# Designing a minibinder for a phage head-tail joining domain

The target is a phage head-tail joining protein domain-containing protein from Planctopirus.

Target sequence: MDMSDSISAALHTMKLINGATVIYRRGNQSVELVGVRGQSKQRGYNADGLEITWQSHEWTFHSDELELAGTVITPTRGDTIEETIDGQLRVYAVTHLNPAQQPYEWEDFRGLVTRIHNVLQSVT

Starting binder: MSFEEFKEGFANLPKPKSKEEGMEQYIAFVIMMERHIEYHDDPEGEHKEEVEKMKKKIEKEIKEEFGQ

Folding the sequences together gives this model.
């Protein structure tokens, strides 16, 4: 078992501790998944060249479960993640940290675990 | 998730049945603590010493149970 396999298996453990059932949606296609929420510290520079920091919200899934209409997909802008808590629908928009980067990263080098950057878009 | 909620959830995990499963739980602990420490409940590292003690305890238990 290599480190990618170990990280993939660790995500099962993380789902037991803090898993949440969500709906991943792209247009009219969707899939129900169990994911783990988290965050990472990000750095950037404002227009004056000053360093700023912020927390980027992330949803983590097994990559092969990101499947829409029978096809494993990679996250893109326009996708959403939906979570219902106590009757309230929370919608997270899949987002790029910057225009030059994809809106996700792999936790492992084989891409078995995907971390998706997102922002809370609405609560209804 | 709060640090206390995480500790309860982690403590409630099934006892690992192998060295591999123990290591999987350890990796999950490290990843979650890294994100939890950076999240809302430990912004100034107030739990850092306790987390290091928990890491060492888990490593020791895996070694004693499974011979690593």
């Amino acid at each position: 078992m290599d480190m990618s396999d170990s990280i993939s298996a660790a995500l099962h453990t993380m789902k037991l501790i803090n898993g949440a059932t969500v709906i991943y949606r792209r247009g009219n296609q969707s899939v129900e998944l169990v994911g783990v929420r988290g965050q990472s510290k990000q750095r950037g520079y404002n227009a004056d060249g000053l360093e700023i920091t912020w927390q980027s919200h992330e949803w983590t899934f097994h990559s092969d479960e990101l499947e829409l209409a029978g096809t494993v997909i990679t996250p893109t802008r326009g996708d959403t993640i939906e979570e219902t808590i106590d009757g309230q629908l929370r919608v997270y928009a899949v987002t790029h940290l910057n225009p030059a980067q994809q809106p996700y990263e792999w936790e492992d080098f084989r891409g078995l675990v995907t971390r998706i950057h997102n922002v809370l878009q609405s609560v209804t | 998730m709060s640090f206390e909620e995480f500790k309860e959830g982690f403590a409630n995990l099934p006892k690992p049945k192998s060295k591999e499963e123990g290591m999987e739980q350890y990796i999950a602990f490290v990843i979650m603590m890294e994100r939890h420490i950076e999240y809302h409940d430990d912004p100034e590292g107030e739990h850092k010493e306790e987390v290091e003690k928990m890491k060492k305890k888990i490593e020791k238990e895996i070694k004693e149970e499974f011979g690593q």

Nothing here is measured in a lab: all structures and effects on binding are computed predictions.

## Design 1: E38D+H40Y

Problem: In the binder's second helix, Glu38 makes backbone hydrogen bonds to target Gln39 and Gln55, while His40 grazes that same Gln39. What is E38D+H40Y likely to do to binding?

Solution: Likely enhance it, and this becomes the running best. Neither new residue keeps steady contact with the target. Binder His36 now meets target Gly38, and binder Arg35 loses its hydrogen bond to target Thr60. These contacts do not clearly explain the gain.

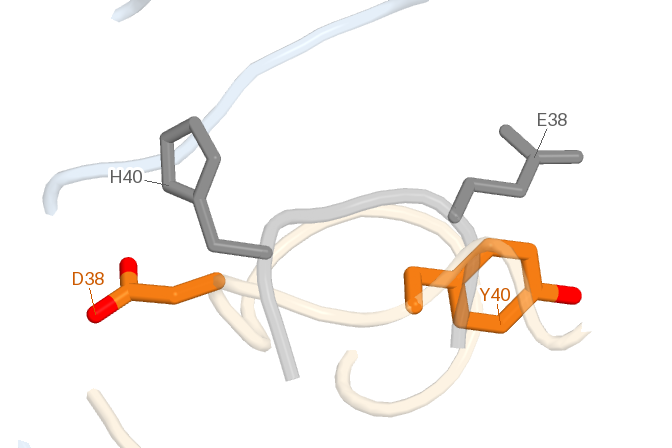
E38D+H40Y is shown with the old binder overlaid on the new pose, old side chains gray and new ones orange; target residues, blue in close-ups, are too distant to appear. In every panel, a dashed line is a polar contact in that particular model; the text counts only contacts that most of the models share.

## Design 2: E24F+Q25D

Problem: Earlier in that helix, Glu24 rests against target Ala9, and Gln25 brushes target Thr13. Is E24F+Q25D a good idea or a bad idea for binding?

Solution: A bad idea; predicted binding drops sharply. Phe24 spreads across target Met1, Ser6 and Ala9, and Asp25 hydrogen-bonds to target Thr13. The added contacts may not repay the cost of aspartate, a poor helix former, though either swap could be responsible.

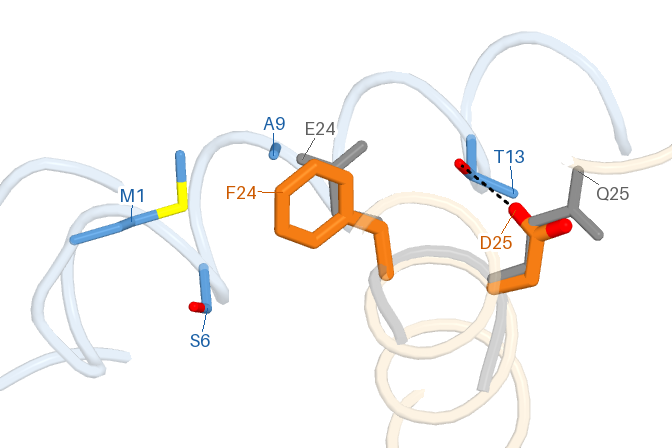
E24F+Q25D appears beside target Met1, Ser6, Ala9 and Thr13.

## Design 3: L13Y+E24K+I31V+R35E

Problem: Binder loop residue Leu13 covers target Thr13, Leu16 and Ile17. Binder Glu24 and Ile31 meet target Ala9 and Met14 respectively, and Arg35 forms a salt bridge with target Glu107. Is L13Y+E24K+I31V+R35E predicted to bind less well than the running best?

Solution: Yes, far less well, with no reliable placement on the target. Reversing the charge at position 35 probably turns attraction to Glu107 into repulsion, but the other swaps may contribute.

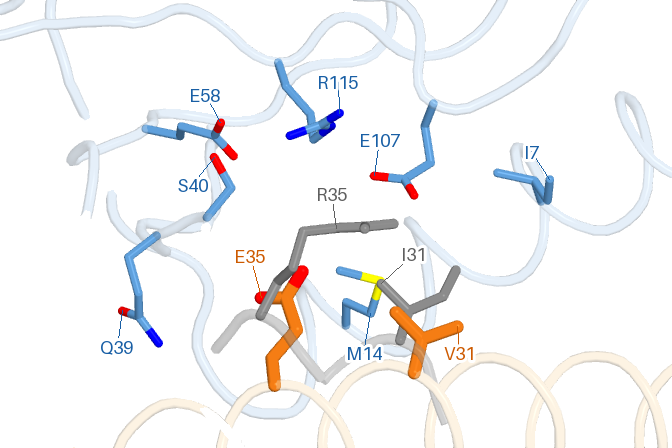
R35E+I31V is overlaid on the earlier pose, near target Met14, Glu107 and Arg115.

## Design 4: L13V+E24W

Problem: Binder Leu13 lies against target Thr13, Leu16 and Ile17, and binder Glu24 against target Ala9. Up, down, or flat: predicted binding after L13V+E24W?

Solution: Down, by a lot. Trp24 reaches target Met1, Ser6 and Ala9, but Val13 misses target Leu16, and binder Met1 leaves target Ile17. A shorter loop side chain may cover this hydrophobic patch poorly, or an aromatic ring may not suit position 24.

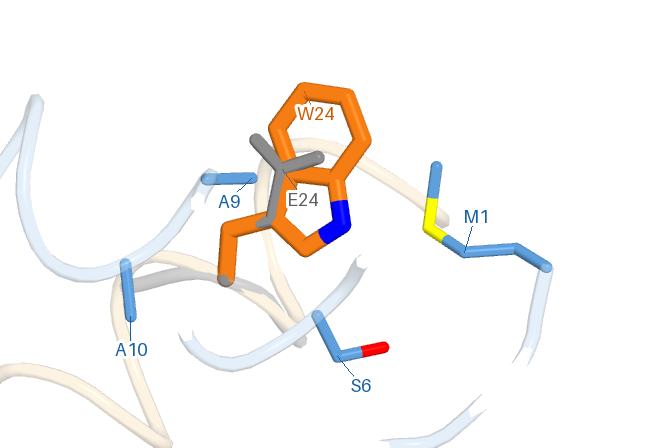
E24W is drawn with target Met1, Ser6, Ala9 and Ala10.

## Design 5: G9A+M32V+H36Y+E49D

Problem: On the binder, Gly9 skims target Ile17, and Met32 presses on target Met14 and Ile17. His36 meets target Met14, Val36 and Gly38 and hydrogen-bonds to the backbone of target Arg37. Binder Glu49 has no lasting target contact. Would G9A+M32V+H36Y+E49D be a step backward?

Solution: Yes, predicted binding worsens greatly, and the binder's position becomes uncertain. Valine may leave a hydrophobic gap, and tyrosine may not reproduce histidine's hydrogen bond.

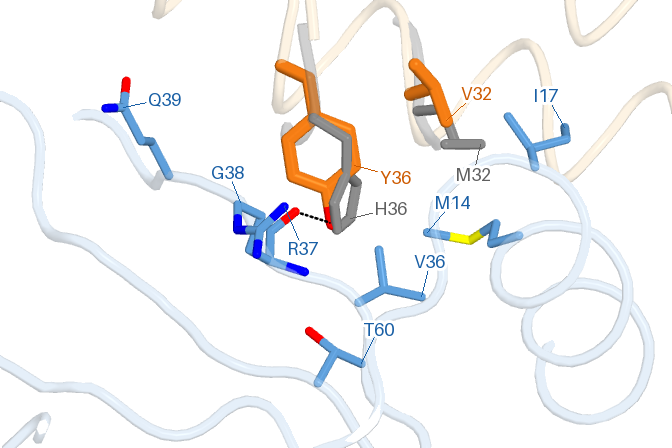
H36Y+M32V is shown among target Met14, Ile17, Val36, Arg37 and Gly38.

## Design 6: M1Q+H36Y+I37F+V51E

Problem: Binder Met1 touches target Ile17 and Asn18, His36 lies along target Met14 and Val36 through Gly38, and Ile37 makes a backbone hydrogen bond to target Gln39. Binder Val51 has no steady target partner. What is the expected outcome of M1Q+H36Y+I37F+V51E?

Solution: Probably much diminished binding, with no dependable complex. H36Y recurs, which suggests that the larger ring crowds its site, although it is not tested alone.

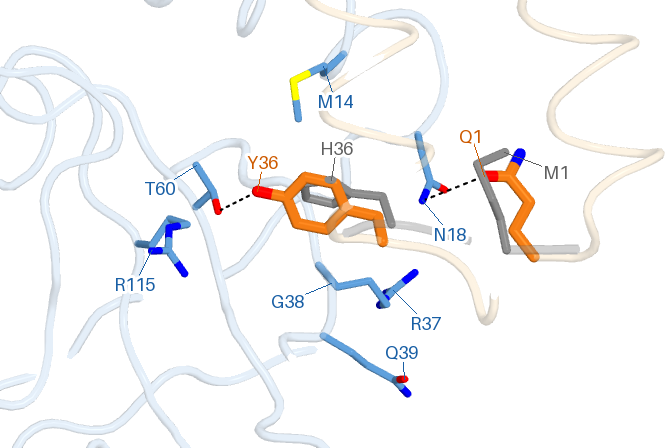
H36Y+M1Q appears with target Met14, Asn18, Arg37 and Gly38.

## Design 7: L13H+I31H

Problem: Binder Leu13 sits on target Thr13, Leu16 and Ile17, and binder Ile31 on target Met14. What is L13H+I31H likely to do to binding?

Solution: Likely diminish it severely. No trustworthy bound arrangement emerges. Both swaps put polar rings against a largely hydrophobic face of the target helix, where they would probably shed water without finding good hydrogen-bond partners.

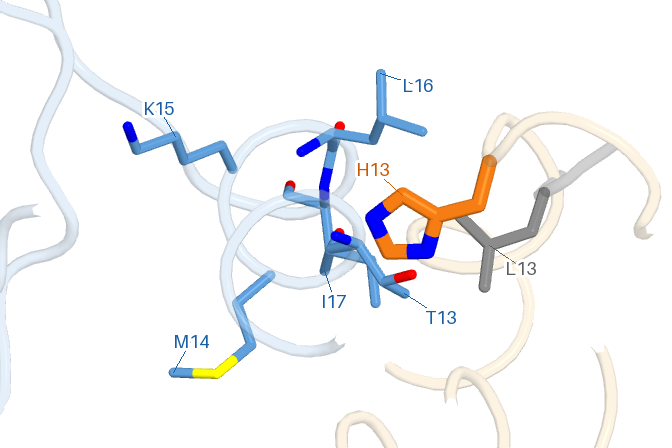
L13H is superimposed on the earlier pose beside target Thr13, Leu16 and Ile17.

## Design 8: F6W+F10M+E24Q+I37H

Problem: In the binder's first helix, Phe6 and Phe10 lean on target Ile17. Binder Glu24 meets target Ala9, and Ile37 has a backbone hydrogen bond to target Gln39. F6W+F10M+E24Q+I37H: good idea or bad?

Solution: Bad; expected binding falls steeply, and the binder cannot be placed with confidence. Replacing both phenylalanines may spoil the fit around Ile17, but no single swap can be blamed.

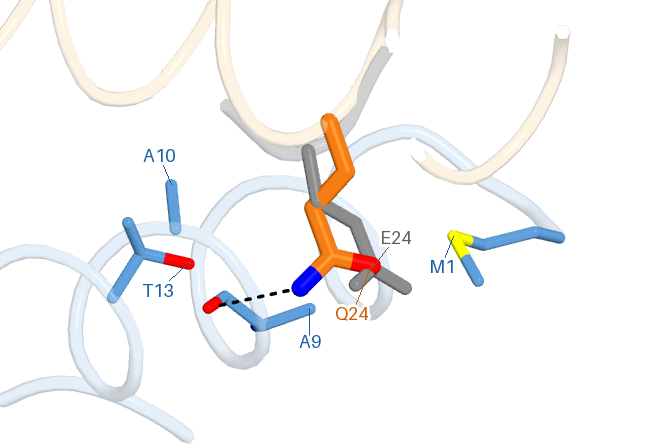
E24Q is shown near target Met1, Ala9, Ala10 and Thr13.

## Design 9: F6H+L13M+I27M+H36K

Problem: Binder Phe6 and Leu13 share target Ile17, Ile27 touches target Ala10, and His36 hydrogen-bonds to the backbone of target Arg37. Is F6H+L13M+I27M+H36K expected to bind less well than the running best?

Solution: Yes, much less well, and how it would sit is unresolved. Lysine may forfeit histidine's hydrogen bond while bringing positive charge near target Arg115. The other swaps may disturb hydrophobic packing.

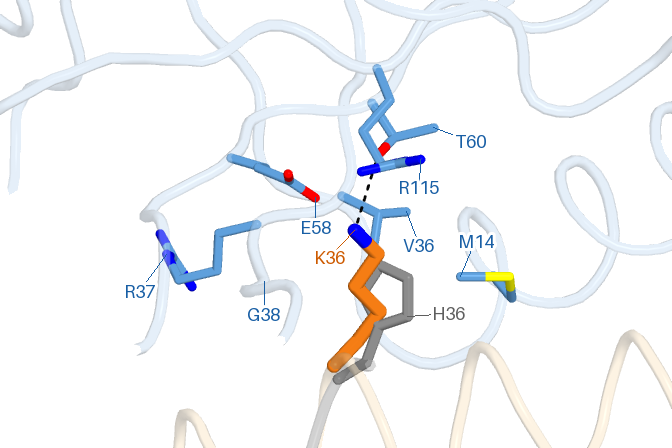
H36K is drawn amid target Met14, Arg37, Gly38 and Arg115.

## Design 10: F6Y+M32L

Problem: Binder Phe6 contacts target Ile17, while binder Met32 spans target Met14 and Ile17. Does predicted binding go up, go down or stay flat after F6Y+M32L?

Solution: Far down, with no convincing bound structure. The swaps look conservative, but branched leucine may not fit where flexible methionine does, and tyrosine's hydroxyl may be costly to bury.

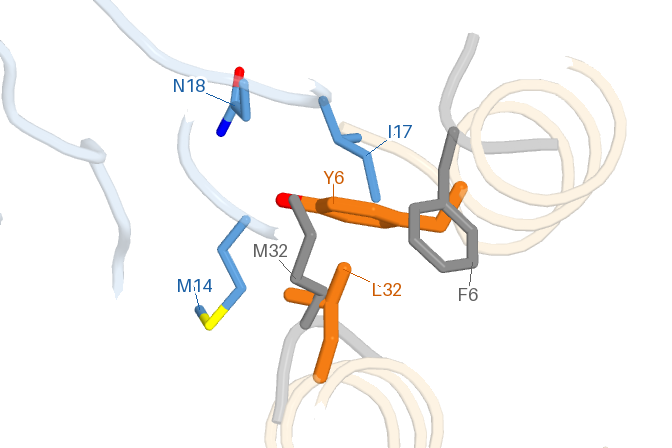
F6Y+M32L appears alongside target Met14, Ile17 and Asn18.

## Design 11: M1T+I27W

Problem: Binder Met1 rests on target Ile17 and Asn18, and binder Ile27 on target Ala10. Would M1T+I27W be a step backward for this binder?

Solution: Yes, modelled binding worsens considerably, leaving the contacts uncertain. Tryptophan may be too bulky where the helices approach at a small alanine, and threonine offers less hydrophobic surface than methionine.

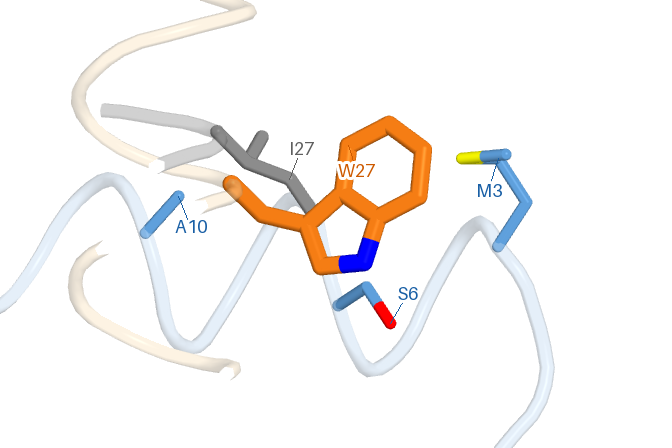
I27W is shown with target Met3, Ser6 and Ala10.

## Design 12: E49K

Problem: Glu49, in the binder's third helix, makes no sustained target contact. What is the expected binding outcome of E49K?

Solution: Probably greatly diminished binding. Lys49 also stays off the target, yet the binder shifts. Its Glu24, Ile27 and Ala28 pick up target Asp2, Met3 and Ser6, while Phe10 and Leu13 leave target Ile17, and Leu13 also leaves target Leu16. The charge reversal may act indirectly, through the binder's fold or overall charge.

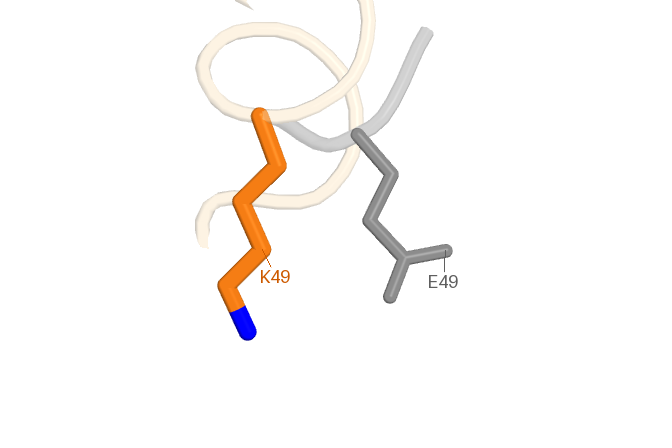
E49K is shown with the old binder overlaid on the new pose and no target residue in range.

## Design 13: Q25E+I31M

Problem: Binder Gln25 only grazes target Thr13, and binder Ile31 leans on target Met14. What is Q25E+I31M likely to do to binding?

Solution: Likely diminish it. Glu25 holds no steady target contact, while Met31 reaches target Ile7, Met14 and Glu107. Methionine touches more of the target, but its flexible chain may cost more to hold still.

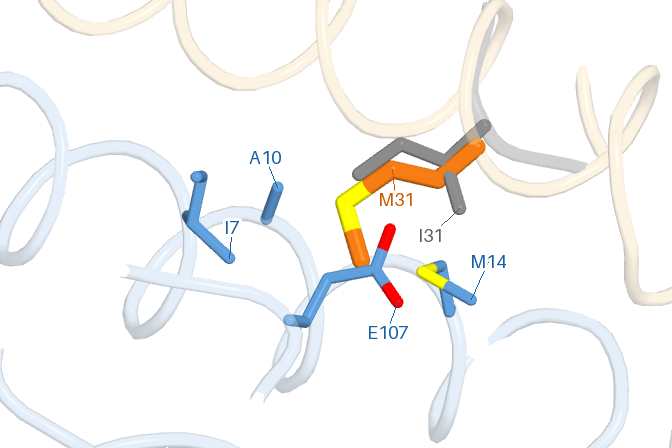
I31M appears among target Ile7, Ala10, Met14 and Glu107.

## Design 14: M1L+F6W+E24Q+R35L

Problem: Binder Met1 and Phe6 touch target Ile17, and Glu24 touches target Ala9. Binder Arg35 pairs with target Glu107 and lies against target Arg115. Is M1L+F6W+E24Q+R35L a good or a bad idea?

Solution: A bad one; predicted binding plunges, and no reliable orientation is found. Leucine cannot form the salt bridge, which is one plausible cause among these swaps.

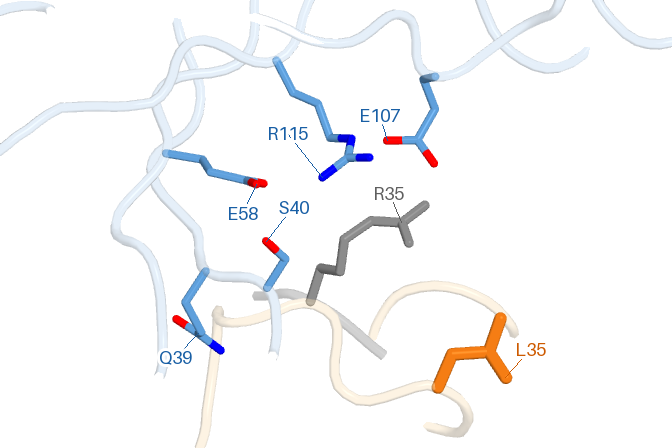
R35L is drawn near target Gln39, Ser40, Glu107 and Arg115.

## Design 15: P43K

Problem: Pro43 sits in a binder loop without lasting target contact. Is the P43K variant predicted to bind less well than the running best?

Solution: No, it is predicted to bind better and becomes the running best. Lys43 has no steady target partner either. Binder Phe6 leaves target Ile17, and Leu13 leaves target Leu16. The contacts do not explain the gain; a freer loop or the added charge might.

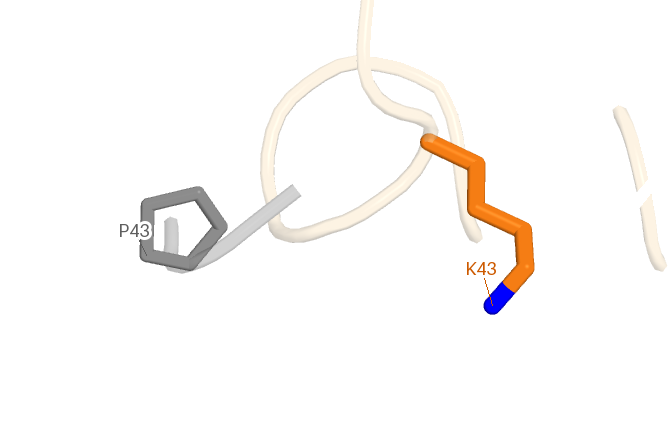
P43K is shown with the old binder superimposed on the new pose and no target residue near enough to draw.

## Design 16: I31V+R35T

Problem: Binder Ile31 now touches target Met14 and Glu107. Binder Arg35 forms a salt bridge with Glu107, hydrogen-bonds to target Gln39 through the backbone, and meets target Ser40 and Arg115. Up, down, or flat: expected binding after I31V+R35T?

Solution: Sharply down, with no credible placement. Both side chains shrink, probably costing packing as well as the salt bridge.

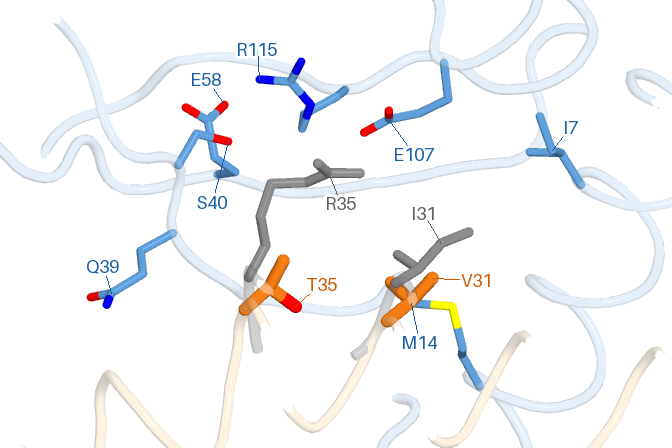
I31V+R35T appears with target Met14, Gln39, Glu107 and Arg115.

## Design 17: F6L+G22A+H47N+K48A

Problem: Phe6, Gly22, His47 and Lys48 all lie in binder helices, and none steadily contacts the target in the running best. Would F6L+G22A+H47N+K48A be a step backward?

Solution: No, a predicted step forward, making this the running best. Leu6 just brushes target Ile17, and the other new residues stay clear. Binder Leu13 regains target Leu16, and Asp38 gains a backbone hydrogen bond to target Lys41 and a salt bridge with target Arg43. Binder Ile27 releases target Ser6 and Ile7, and Ile31 releases target Glu107. The benefit seems indirect, perhaps partly from alanine steadying the second helix, but no swap is isolated.

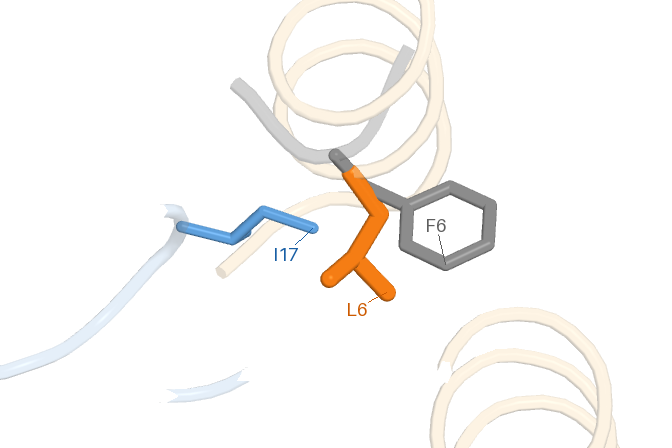
F6L is shown beside target Ile17.

## Design 18: I31M

Problem: Binder Ile31 rests against target Met14. What is the expected binding outcome of I31M alone?

Solution: Probably diminished binding. Met31 keeps Met14 and adds target Ile7, but binder Arg35 stops packing against target Arg115. Here the loss belongs to one swap, which suggests that isoleucine's compact, branched shape matters more than extra reach.

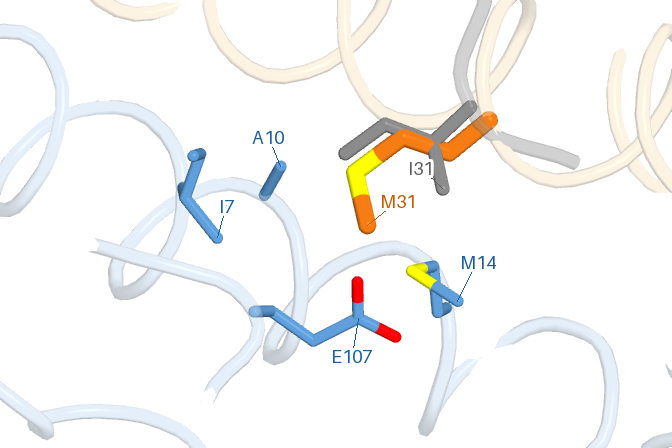
I31M is drawn with target Ile7, Ala10, Met14 and Glu107.

## What this target wants from a binder

The overall best is design 17, which carries E38D+H40Y, P43K and F6L+G22A+H47N+K48A. It is predicted to bind far better than the start, with a confidently modelled interface.

Final binder: MSFEELKEGFANLPKPKSKEEAMEQYIAFVIMMERHIDYYDDKEGENAEEVEKMKKKIEKEIKEEFGQ

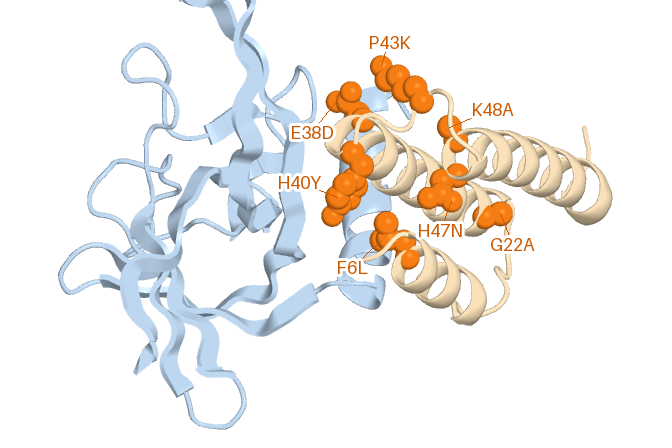
The final complex shows the target in pale blue and the binder in pale orange, with side chains that differ from the start as orange spheres.

The predictions favor a closely fitted hydrophobic face against the target helix. Binder Met1, Phe10, Leu13 and Met32 gather around target Ile17, Ile31 and Met32 cover target Met14, and Ile27 and Ala28 meet target Ala10. At the edge, binder Glu24 hydrogen-bonds to target Thr13.

Beside that face, they favor polar and charged partners: binder Arg35 for target Glu107, binder Asp38 and Asp41 for target Arg43 and Lys41 respectively, and binder Tyr39 hydrogen-bonding to target Gln55.

On the binder, they disfavor methionine at 31 and lysine at 49, each tested alone. Combined swaps also argue, less specifically, against replacing Arg35 or His36, placing aromatics at 24, or making the hydrophobic face more polar, bulkier or smaller. The predicted gains come from keeping the center of that face intact and changing positions around it, many of which do not touch the target.